Antibody substitutions against a clostridial DUF3343 protein

A proline, lying in a strand just after a valine and a leucine, is the landmark of this site on a DUF3343 domain-containing protein from Clostridia. The binder is an antibody Fv. All structures and binding effects here come from computation, and none is a measurement.

Target sequence: MNEMYIISFNSTHQAIKCDKLFGKNEMDYTVLPTPREITQSCGMSIAFAIEDIDNIKEIINQNQIEYKGIYKIYKQDGKKQVEEIN

Starting Fv: VH: QVQLPESGPRLVKPSETLSLTCSVSGESINSIKYYWTWIRQHPGKGLEWIGNIHLFDAEIYSPSLKTRLTISIDTSKNQFYLRLNSATAADTAVYYCARRLAITFLKSKDDDERDVWGQGTTVTVSS VL: DIVMTQSPLSLPVTPGEPASISCRSSQSLLDYFGLSLLDWYLQKPGQSPQLLIYLASNRYSGVPDRFSGSGSGTYFTLKISRVEAEDVGVYYCMQYLLMVYTFGQGTKVEIK

Predicted starting complex, target first:
């Protein structure tokens, strides 16, 4: 079973700011479209390694980043599941 | 050697759904590094991007096709798919699948990671 | 929507002579890191497109050094310093800002 962790944004500016900060900290991450289960509108999300979650929360807090939520995405019995964490 | 053969029916009747499969061999499709992409080319015309998909169905579609279009991914089969509903003769084209490096990894120094294209498959929409 | 405009659309060439193709975008292709998100492709007759140049100016692995890309922001140029017979085909620029891709119309390069 595979899972993916993402942070989602309502604002392109906040997503781009995080992209710069995460790159500066040499983190493994990927920018992707926000899954439709989270929002129907065009949005940006960043997938990250779960072991970096505390570092990500620290970066977000120190830089006052506004975000929509942090989510765990996985499949259970072939069906996609989206759980907000925090 | 990564390969991306396209497969599916070569003839589709108008109003039916055009369905294609891209089978990924030589690597796992279960990677955050890549977008999995569909592109088509109408007879005698240029390239047209259809859409991308990332893991867990994180997809983005060409605005011109979005209302008829579904792209999906199945990591257990190492495949991704194209469905285009309500086909018309205007959908007649060569269809390519491709692996594209995701935006975050564009600074990668590994040259063999940028692009892989399938050989293309011709789909004709005709009665 | 970003519009990509190539010029010329048809380019007859004499082997051994230089060739130049331009690509203009309707808006800047710079990301926040100052990278221009523009690639160049060649589609030889009967083949799939192949990557030549990525991020405006970087030659892809195995691409001969007679190919070079330049430009930033909204205006980009692909140059072939000395055209060879194997260089015929259709050249495309492609932008990929914000995960949405757009190809130019293509430039058909053929021997006179």
């Amino acid at each position: 079973m595979n899972e993916m962790y993402i942070i989602s944004f309502n604002s392109t500016h906040q997503a781009i700011k995080c992209d710069k900060l995460f790159g500066k900290n040499e983190m493994d991450y990927t920018v992707l479209p926000t899954p439709r289960e989270i929002t129907q509108s065009c949005g940006m999300s960043i997938a990250f390694a779960i072991e970096d979650i505390d570092n990500i929360k620290e970066i977000i807090n120190q830089n006052q980043i506004e975000y929509k939520g942090i989510y765990k995405i996985y499949k259970q019995d072939g069906k996609k599941q989206v759980e907000e964490i925090n | 050697q990564v390969q991306l053969p396209e497969s599916g029916p070569r003839l589709v009747k108008p109003s039916e759904t055009l369905s294609l499969t891209c089978s990924v061999s030589g690597e796992s499709i279960n990677s955050i590094k890549y977008y999995w992409t569909w592109i088509r080319q109408h007879p005698g015309k240029g390239l047209e991007w259809i859409g991308n998909i990332h893991l867990f169905d994180a997809e983005i579609y060409s605005p011109s096709l979005k209302t008829r279009l579904t792209i999906s991914i199945d990591t257990s089969k190492n495949q991704f798919y194209l469905r285009l509903n309500s086909a018309t003769a205007a959908d007649t084209a060569v269809y390519y699948c491709a692996r594209r490096l995701a935006i975050t990894f564009l600074k990668s120094k590994d040259d063999d990671e940028r692009d892989v294209w399938g050989q293309g498959t011709t789909v004709t929409v005709s009665s | 929507d970003i519009v990509m405009t190539q010029s010329p659309l048809s380019l007859p060439v004499t082997p051994g002579e230089p060739a130049s193709i331009s690509c203009r975008s309707s808006q800047s292709l710079l990301d926040y890191f100052g990278l221009s998100l523009l690639d160049w492709y060649l589609q030889k007759p009967g083949q799939s497109p192949q990557l030549l140049i990525y991020l405006a100016s970087n030659r892809y692995s195995g691409v001969p050094d007679r190919f070079s890309g330049s430009g930033s922001g909204t205006y980009f140029t692909l140059k072939i310093s000395r055209v060879e017979a194997e260089d015929v085909g259709v050249y495309y620029c492609m932008q990929y800002l914000l995960m949405v891709y757009t190809f130019g119309q293509g430039t058909k390069v053929e021997i006179k």

Numbering runs sequentially along each chain. Antibody residues are marked heavy-chain or light-chain, and unmarked residues belong to the target. Each variant is compared with the working design, the best so far.

1. Heavy-chain F56A, A58L and A102M alter a ring lying against N2, E3, M4, I73 and Y74, an alanine touching L32, and another grazing T30. Predicted binding is much weaker. The variant cannot be placed reliably. Losing the ring's broad contact is a plausible cause, though it is not tested alone.

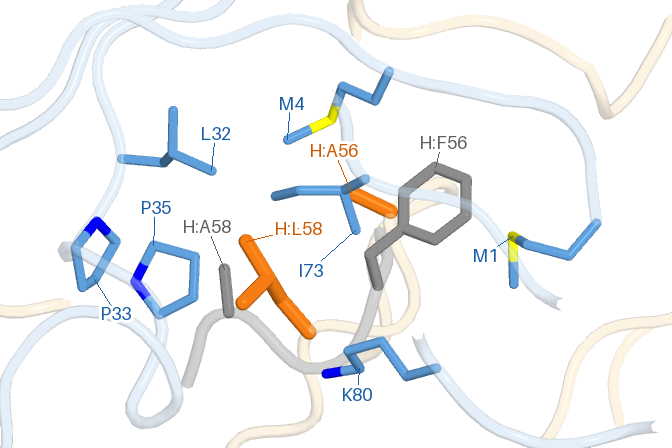
Heavy-chain F56A and A58L near M4, L32 and I73, with old side chains gray, new ones orange and target residues blue. The close-ups each come from a single predicted structure, whose polar contacts are dashed; some don't hold up in repeat predictions, and the text doesn't count them.

2. Heavy-chain I60L and F105Y and light-chain Y32I replace residues resting on P33, T30 and I16, respectively. This variant is inferior by the score. With no dependable pose, there are no contacts to show which substitution matters.

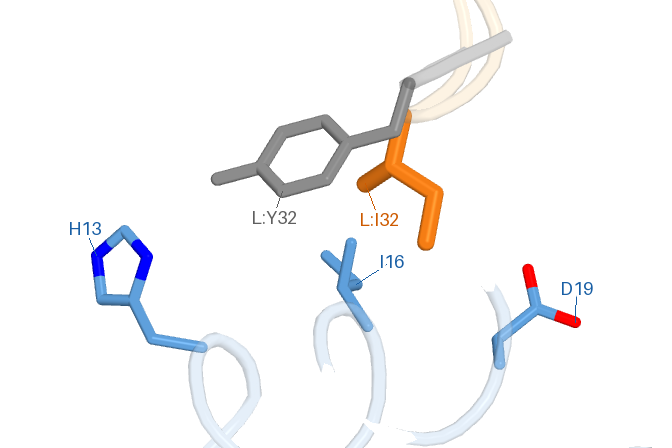
Light-chain Y32I near H13, I16 and D19, with the variant laid onto the earlier pose.

3. Heavy-chain N30L, H54R and F56I change a light contact with N2, a histidine skimming M4, T30 and L32, and the ring beside I73. Predicted affinity is far lower, and the pose is uncertain. Isoleucine keeps the ring's hydrophobicity but not its flat face, which may matter here.

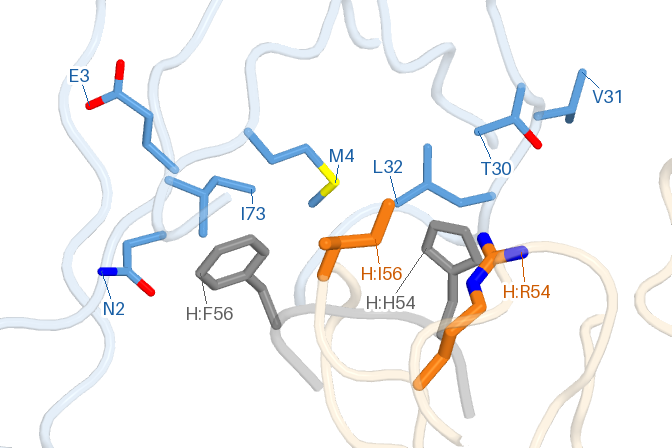
Heavy-chain F56I and H54R near M4, T30, L32 and I73.

4. Heavy-chain L55F, F56W and A102I enlarge the same ring and two residues that only brush M4 and T30. The result is greatly inferior by the score. No trustworthy pose emerges, and crowding is one possible explanation.

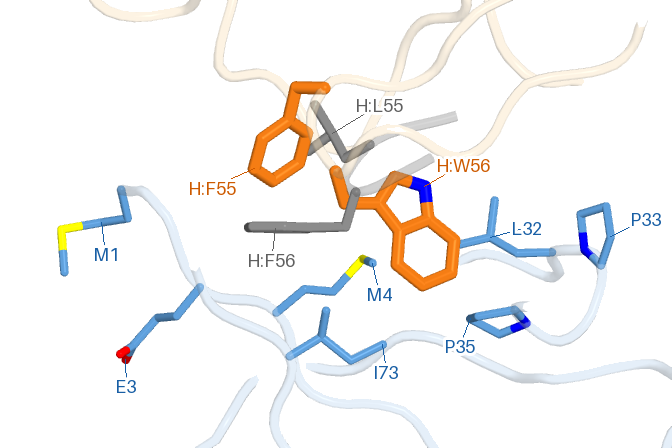
Heavy-chain F56W and L55F near E3, M4 and I73.

5. Heavy-chain F56H, A58W and I60V replace the contacts with the M4/I73 patch, L32 and P33. Predicted binding is again much weaker, with no settled pose. Every replacement of heavy-chain F56 has fared badly, suggesting that phenylalanine fits this patch, although each came with other substitutions.

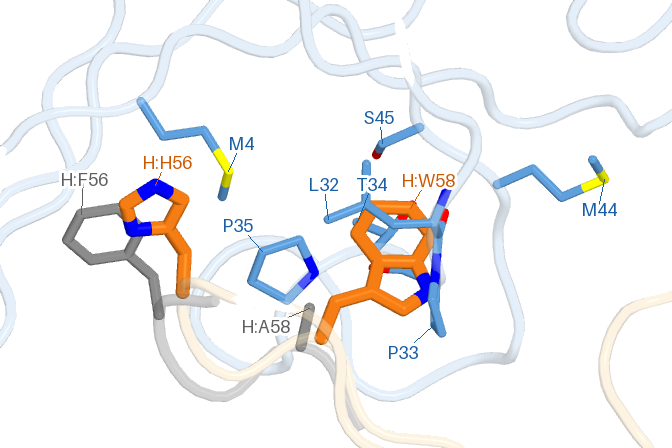
Heavy-chain F56H and A58W near M4, L32 and P33, with the variant laid onto the earlier pose.

6. Heavy-chain A58I, A102L and T104N change the alanines at L32 and T30, plus a threonine that touches Y29 and T30 and hydrogen-bonds to the V31 backbone. Predicted affinity is far higher, and this becomes the working design. Heavy-chain I58 spans L32, P33 and P35, heavy-chain L102 meets T30, and heavy-chain N104 keeps the threonine's contacts. Fuller nonpolar packing probably outweighs the hydrogen bonds lost from heavy-chain I32 and Y35, but the credit is shared.

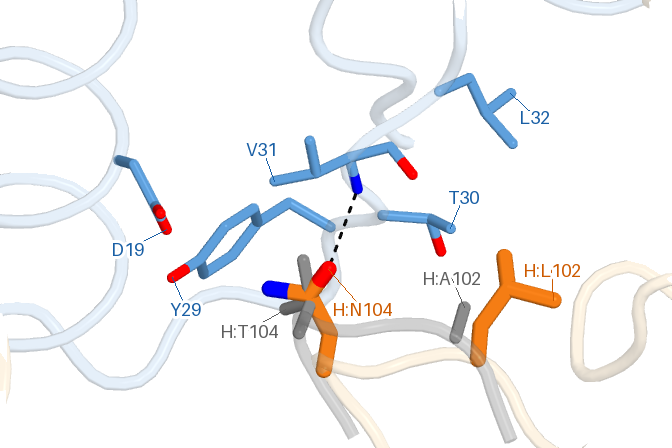
Heavy-chain T104N and A102L near Y29, T30, V31 and L32.

7. Heavy-chain Y35M, H54Y and E113G replace a tyrosine on P33, a histidine on L32, and a glutamate with no lasting target contact. The variant is superior by the score, so all three carry forward. Heavy-chain Y54 reaches both M4 and L32, while heavy-chain M35 only grazes P33 and heavy-chain G113 stays clear. The larger ring may cover this hydrophobic surface better.

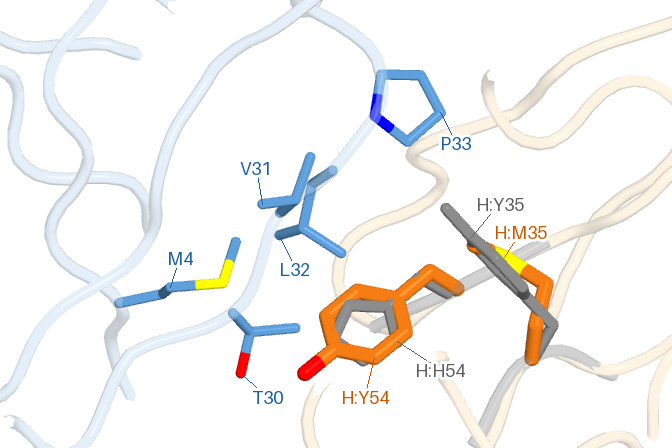
Heavy-chain H54Y and Y35M near M4, L32 and P33.

8. Heavy-chain I60E changes a residue resting on P33, while heavy-chain L106E and light-chain Y60F change residues with no steady contact. Predicted binding is weaker. Heavy-chain E60 forms a salt bridge with R36, but heavy-chain K66 also comes near that arginine, and heavy-chain E106 brushes G23 and Y29. Repulsion between the positive charges may offset the new bridge.

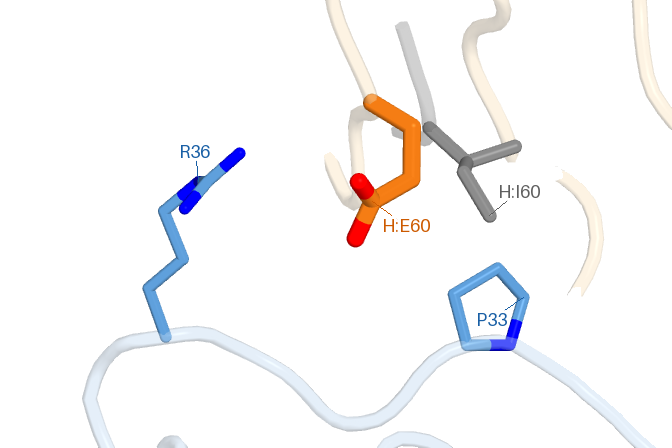
Heavy-chain I60E near P33 and R36.

9. Heavy-chain I60E returns at the P33 contact, now with heavy-chain S108E and light-chain V100P, both at positions off the interface. This time predicted affinity is higher, and the variant becomes the working design. Heavy-chain E60 lies against P33 without the salt bridge, and the other two remain out of contact. Heavy-chain N30 gains a hydrogen bond to the M1 backbone, heavy-chain I32 gains T30 and heavy-chain Y54 gains P33, while light-chain M99 leaves that strand. Since the glutamate appears in both outcomes, its companions probably make the difference, perhaps through loop shape.

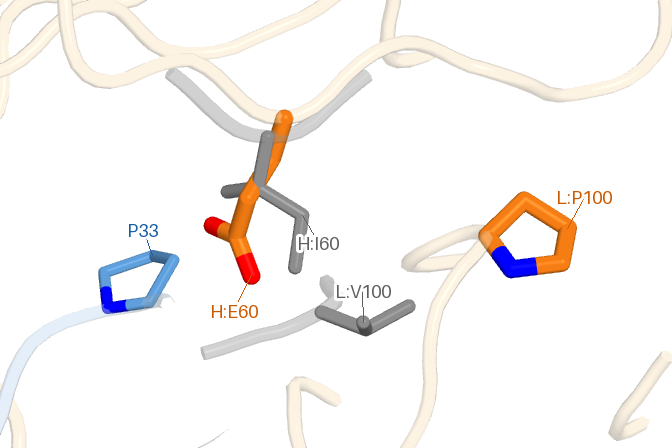
Heavy-chain I60E and light-chain V100P, with target P33.

10. Heavy-chain N30H, Y54M and I58L alter the hydrogen bond to M1, the ring on L32 and P33, and the isoleucine on P33 and P35. By the score, the variant is far inferior. Heavy-chain H30 loses that bond, heavy-chain M54 keeps the ring's partners, and heavy-chain L58 trades P33 for L32. Hydrogen bonds from heavy-chain N104 to Y29 and light-chain Y32 to D19 also vanish, suggesting a disturbance across the interface.

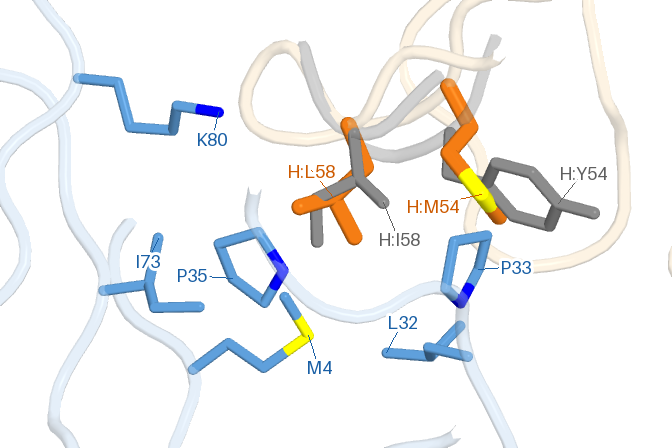
Heavy-chain I58L and Y54M near L32, P33 and P35.

11. Heavy-chain N30I, I32K and I58F replace the M1 hydrogen bond, an isoleucine against M1, M4 and T30, and the contact with both prolines. Predicted binding is far weaker, and no reliable pose results. A charge beside the methionines or a bulky ring at the prolines could each be costly.

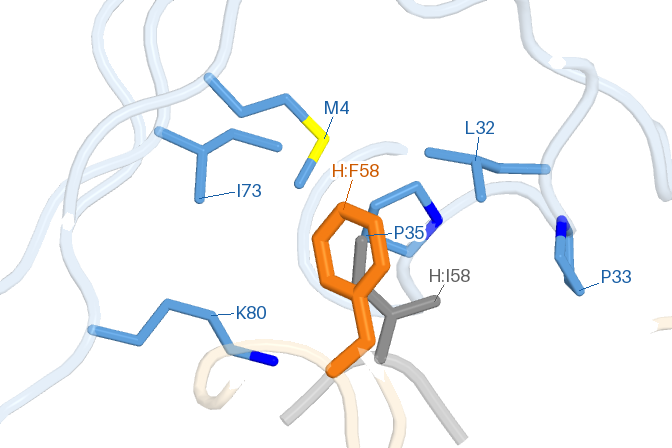
Heavy-chain I58F near L32, P33 and P35.

12. Heavy-chain N30K and Y54R and light-chain F33L change residues touching M1, the L32/P33 pair, and helix residues D19 and K20, respectively. Predicted affinity ends up much lower. Heavy-chain R54 hydrogen-bonds to T30 and the V31 backbone, heavy-chain K30 moves to N2, and light-chain L33 keeps only K20. The new polar bonds apparently cannot repay the lost packing, including that around M1.

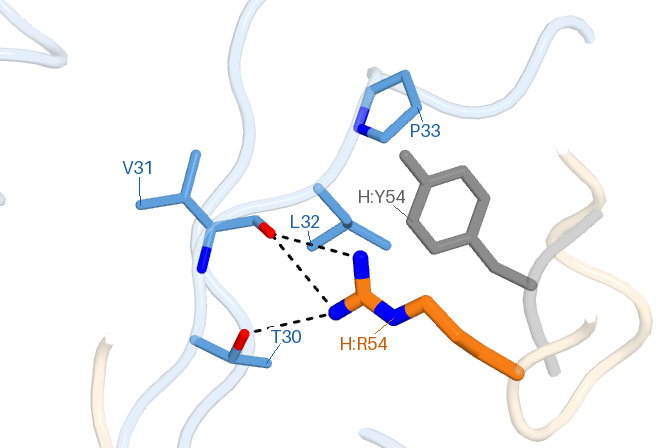
Heavy-chain Y54R near T30, V31, L32 and P33.

13. Heavy-chain Y54A and F105Y alter the rings on L32/P33 and T30. With them comes light-chain Y32F, at a tyrosine that now touches I16, D19, K20 and M44 and hydrogen-bonds to D19 and, through its backbone, K20. The combination is greatly inferior by the score. Heavy-chain A54 loses contact, heavy-chain Y105 shifts to V31, and light-chain F32 touches just T12 and I16. The missing hydroxyl probably explains the lost D19 bond, and the salt bridge from heavy-chain E59 to R36 goes too.

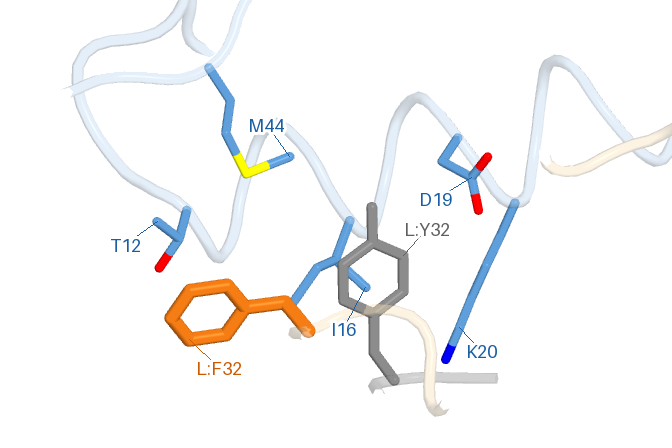
Light-chain Y32F near T12, I16, D19 and K20.

14. Heavy-chain Y54V, I58P and F105K replace the packing against L32, P33, P35 and T30. Predicted binding is much weaker, and the pose is unresolved. Less nonpolar coverage, or a loop constrained by proline, could be responsible.

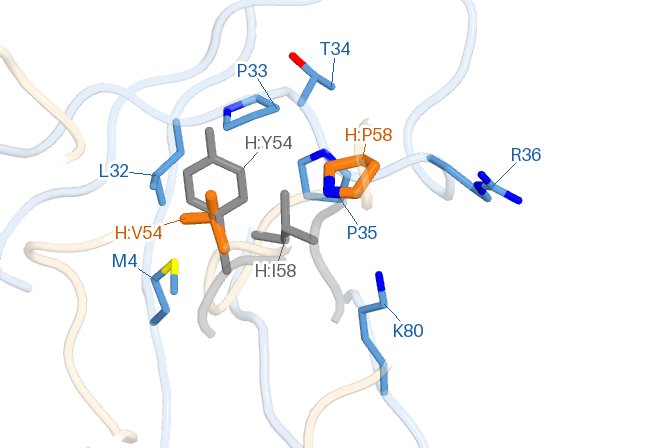
Heavy-chain I58P and Y54V near L32, P33 and P35, with the variant laid onto the earlier pose.

15. Heavy-chain L102Y enlarges a residue now skimming T30 through L32, while light-chain Y32W and F33P change both rings on the helix at D19 and K20. Predicted affinity is far lower. The pose shifts: heavy-chain Y102 lies along V31 through P33, but light-chain W32 and P33 make only glancing contact around I16. Losing the hold on the helix and the R36 salt bridge likely outweighs the added strand contact.

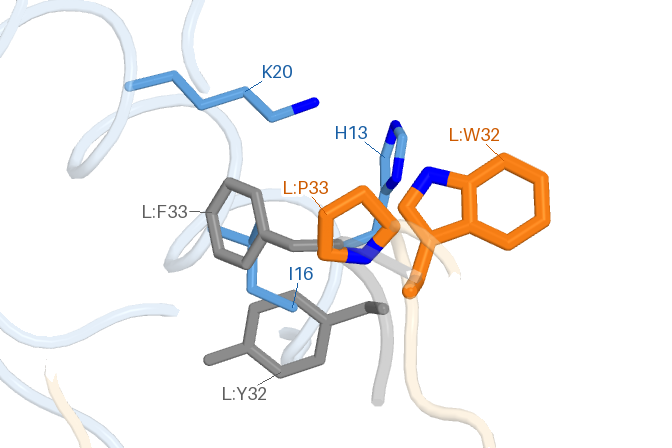
Light-chain Y32W and F33P near H13, I16 and K20, with the old binder laid onto the new pose.

16. Heavy-chain I32V, Y54H and L55S shrink residues touching M1/M4/T30, touching L32/P33, and grazing M1/M4, respectively. The variant proves far inferior by the score. Heavy-chain V32 retains only M1, heavy-chain H54 trades P33 for M4, and heavy-chain S55 makes a backbone hydrogen bond to K75. Thinner hydrophobic coverage is the likely cost.

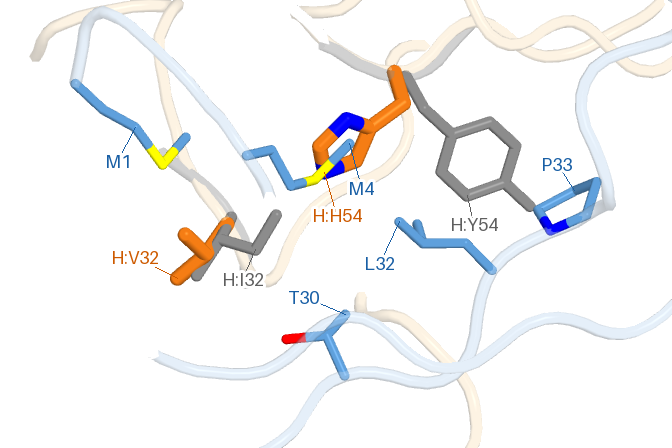
Heavy-chain I32V and Y54H near M1, M4, T30 and L32.

The best design overall is variant 9, with a confidently modelled interface and much stronger predicted binding than the start. It carries heavy-chain Y35M, H54Y, A58I, I60E, A102L, T104N, S108E and E113G, plus light-chain V100P.

Final Fv: VH: QVQLPESGPRLVKPSETLSLTCSVSGESINSIKYMWTWIRQHPGKGLEWIGNIYLFDIEEYSPSLKTRLTISIDTSKNQFYLRLNSATAADTAVYYCARRLLINFLKEKDDDGRDVWGQGTTVTVSS VL: DIVMTQSPLSLPVTPGEPASISCRSSQSLLDYFGLSLLDWYLQKPGQSPQLLIYLASNRYSGVPDRFSGSGSGTYFTLKISRVEAEDVGVYYCMQYLLMPYTFGQGTKVEIK

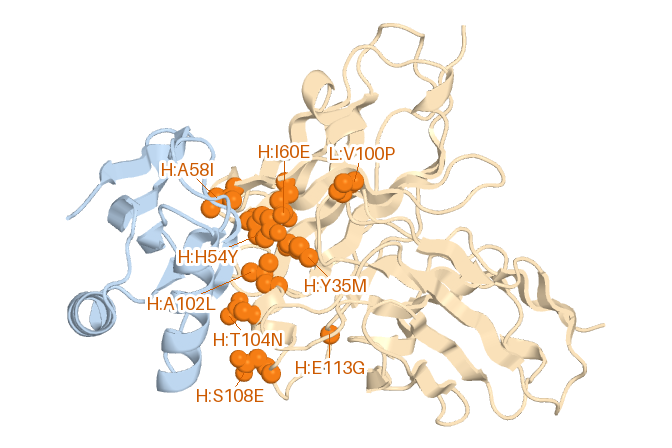
The final complex, with the target pale blue, the binder pale orange and side chains that differ from the start as orange spheres.

The predictions favor close nonpolar coverage of the strands and prolines, though substitutions always came in groups, so single-position preferences are inferences. On the heavy chain, that means phenylalanine at 56 against M4, I73 and Y74, tyrosine at 54 over L32 and P33, isoleucine at 58 on P33 and P35, and I32 and F105 against T30.

Around this core, the predictions favor specific polar partners: heavy-chain N30 for the M1 backbone, heavy-chain N104 for the Y29 and V31 backbone, and acidic heavy-chain D57 and E59 for K75 and R36. The helix is best served by aromatic light-chain Y32 and F33, with the tyrosine hydroxyl available to D19. The predictions argue against replacing these rings, against bulky aromatics at heavy-chain 58, against positive charge at heavy-chain 32 or 54, and against giving up packing to gain a hydrogen bond.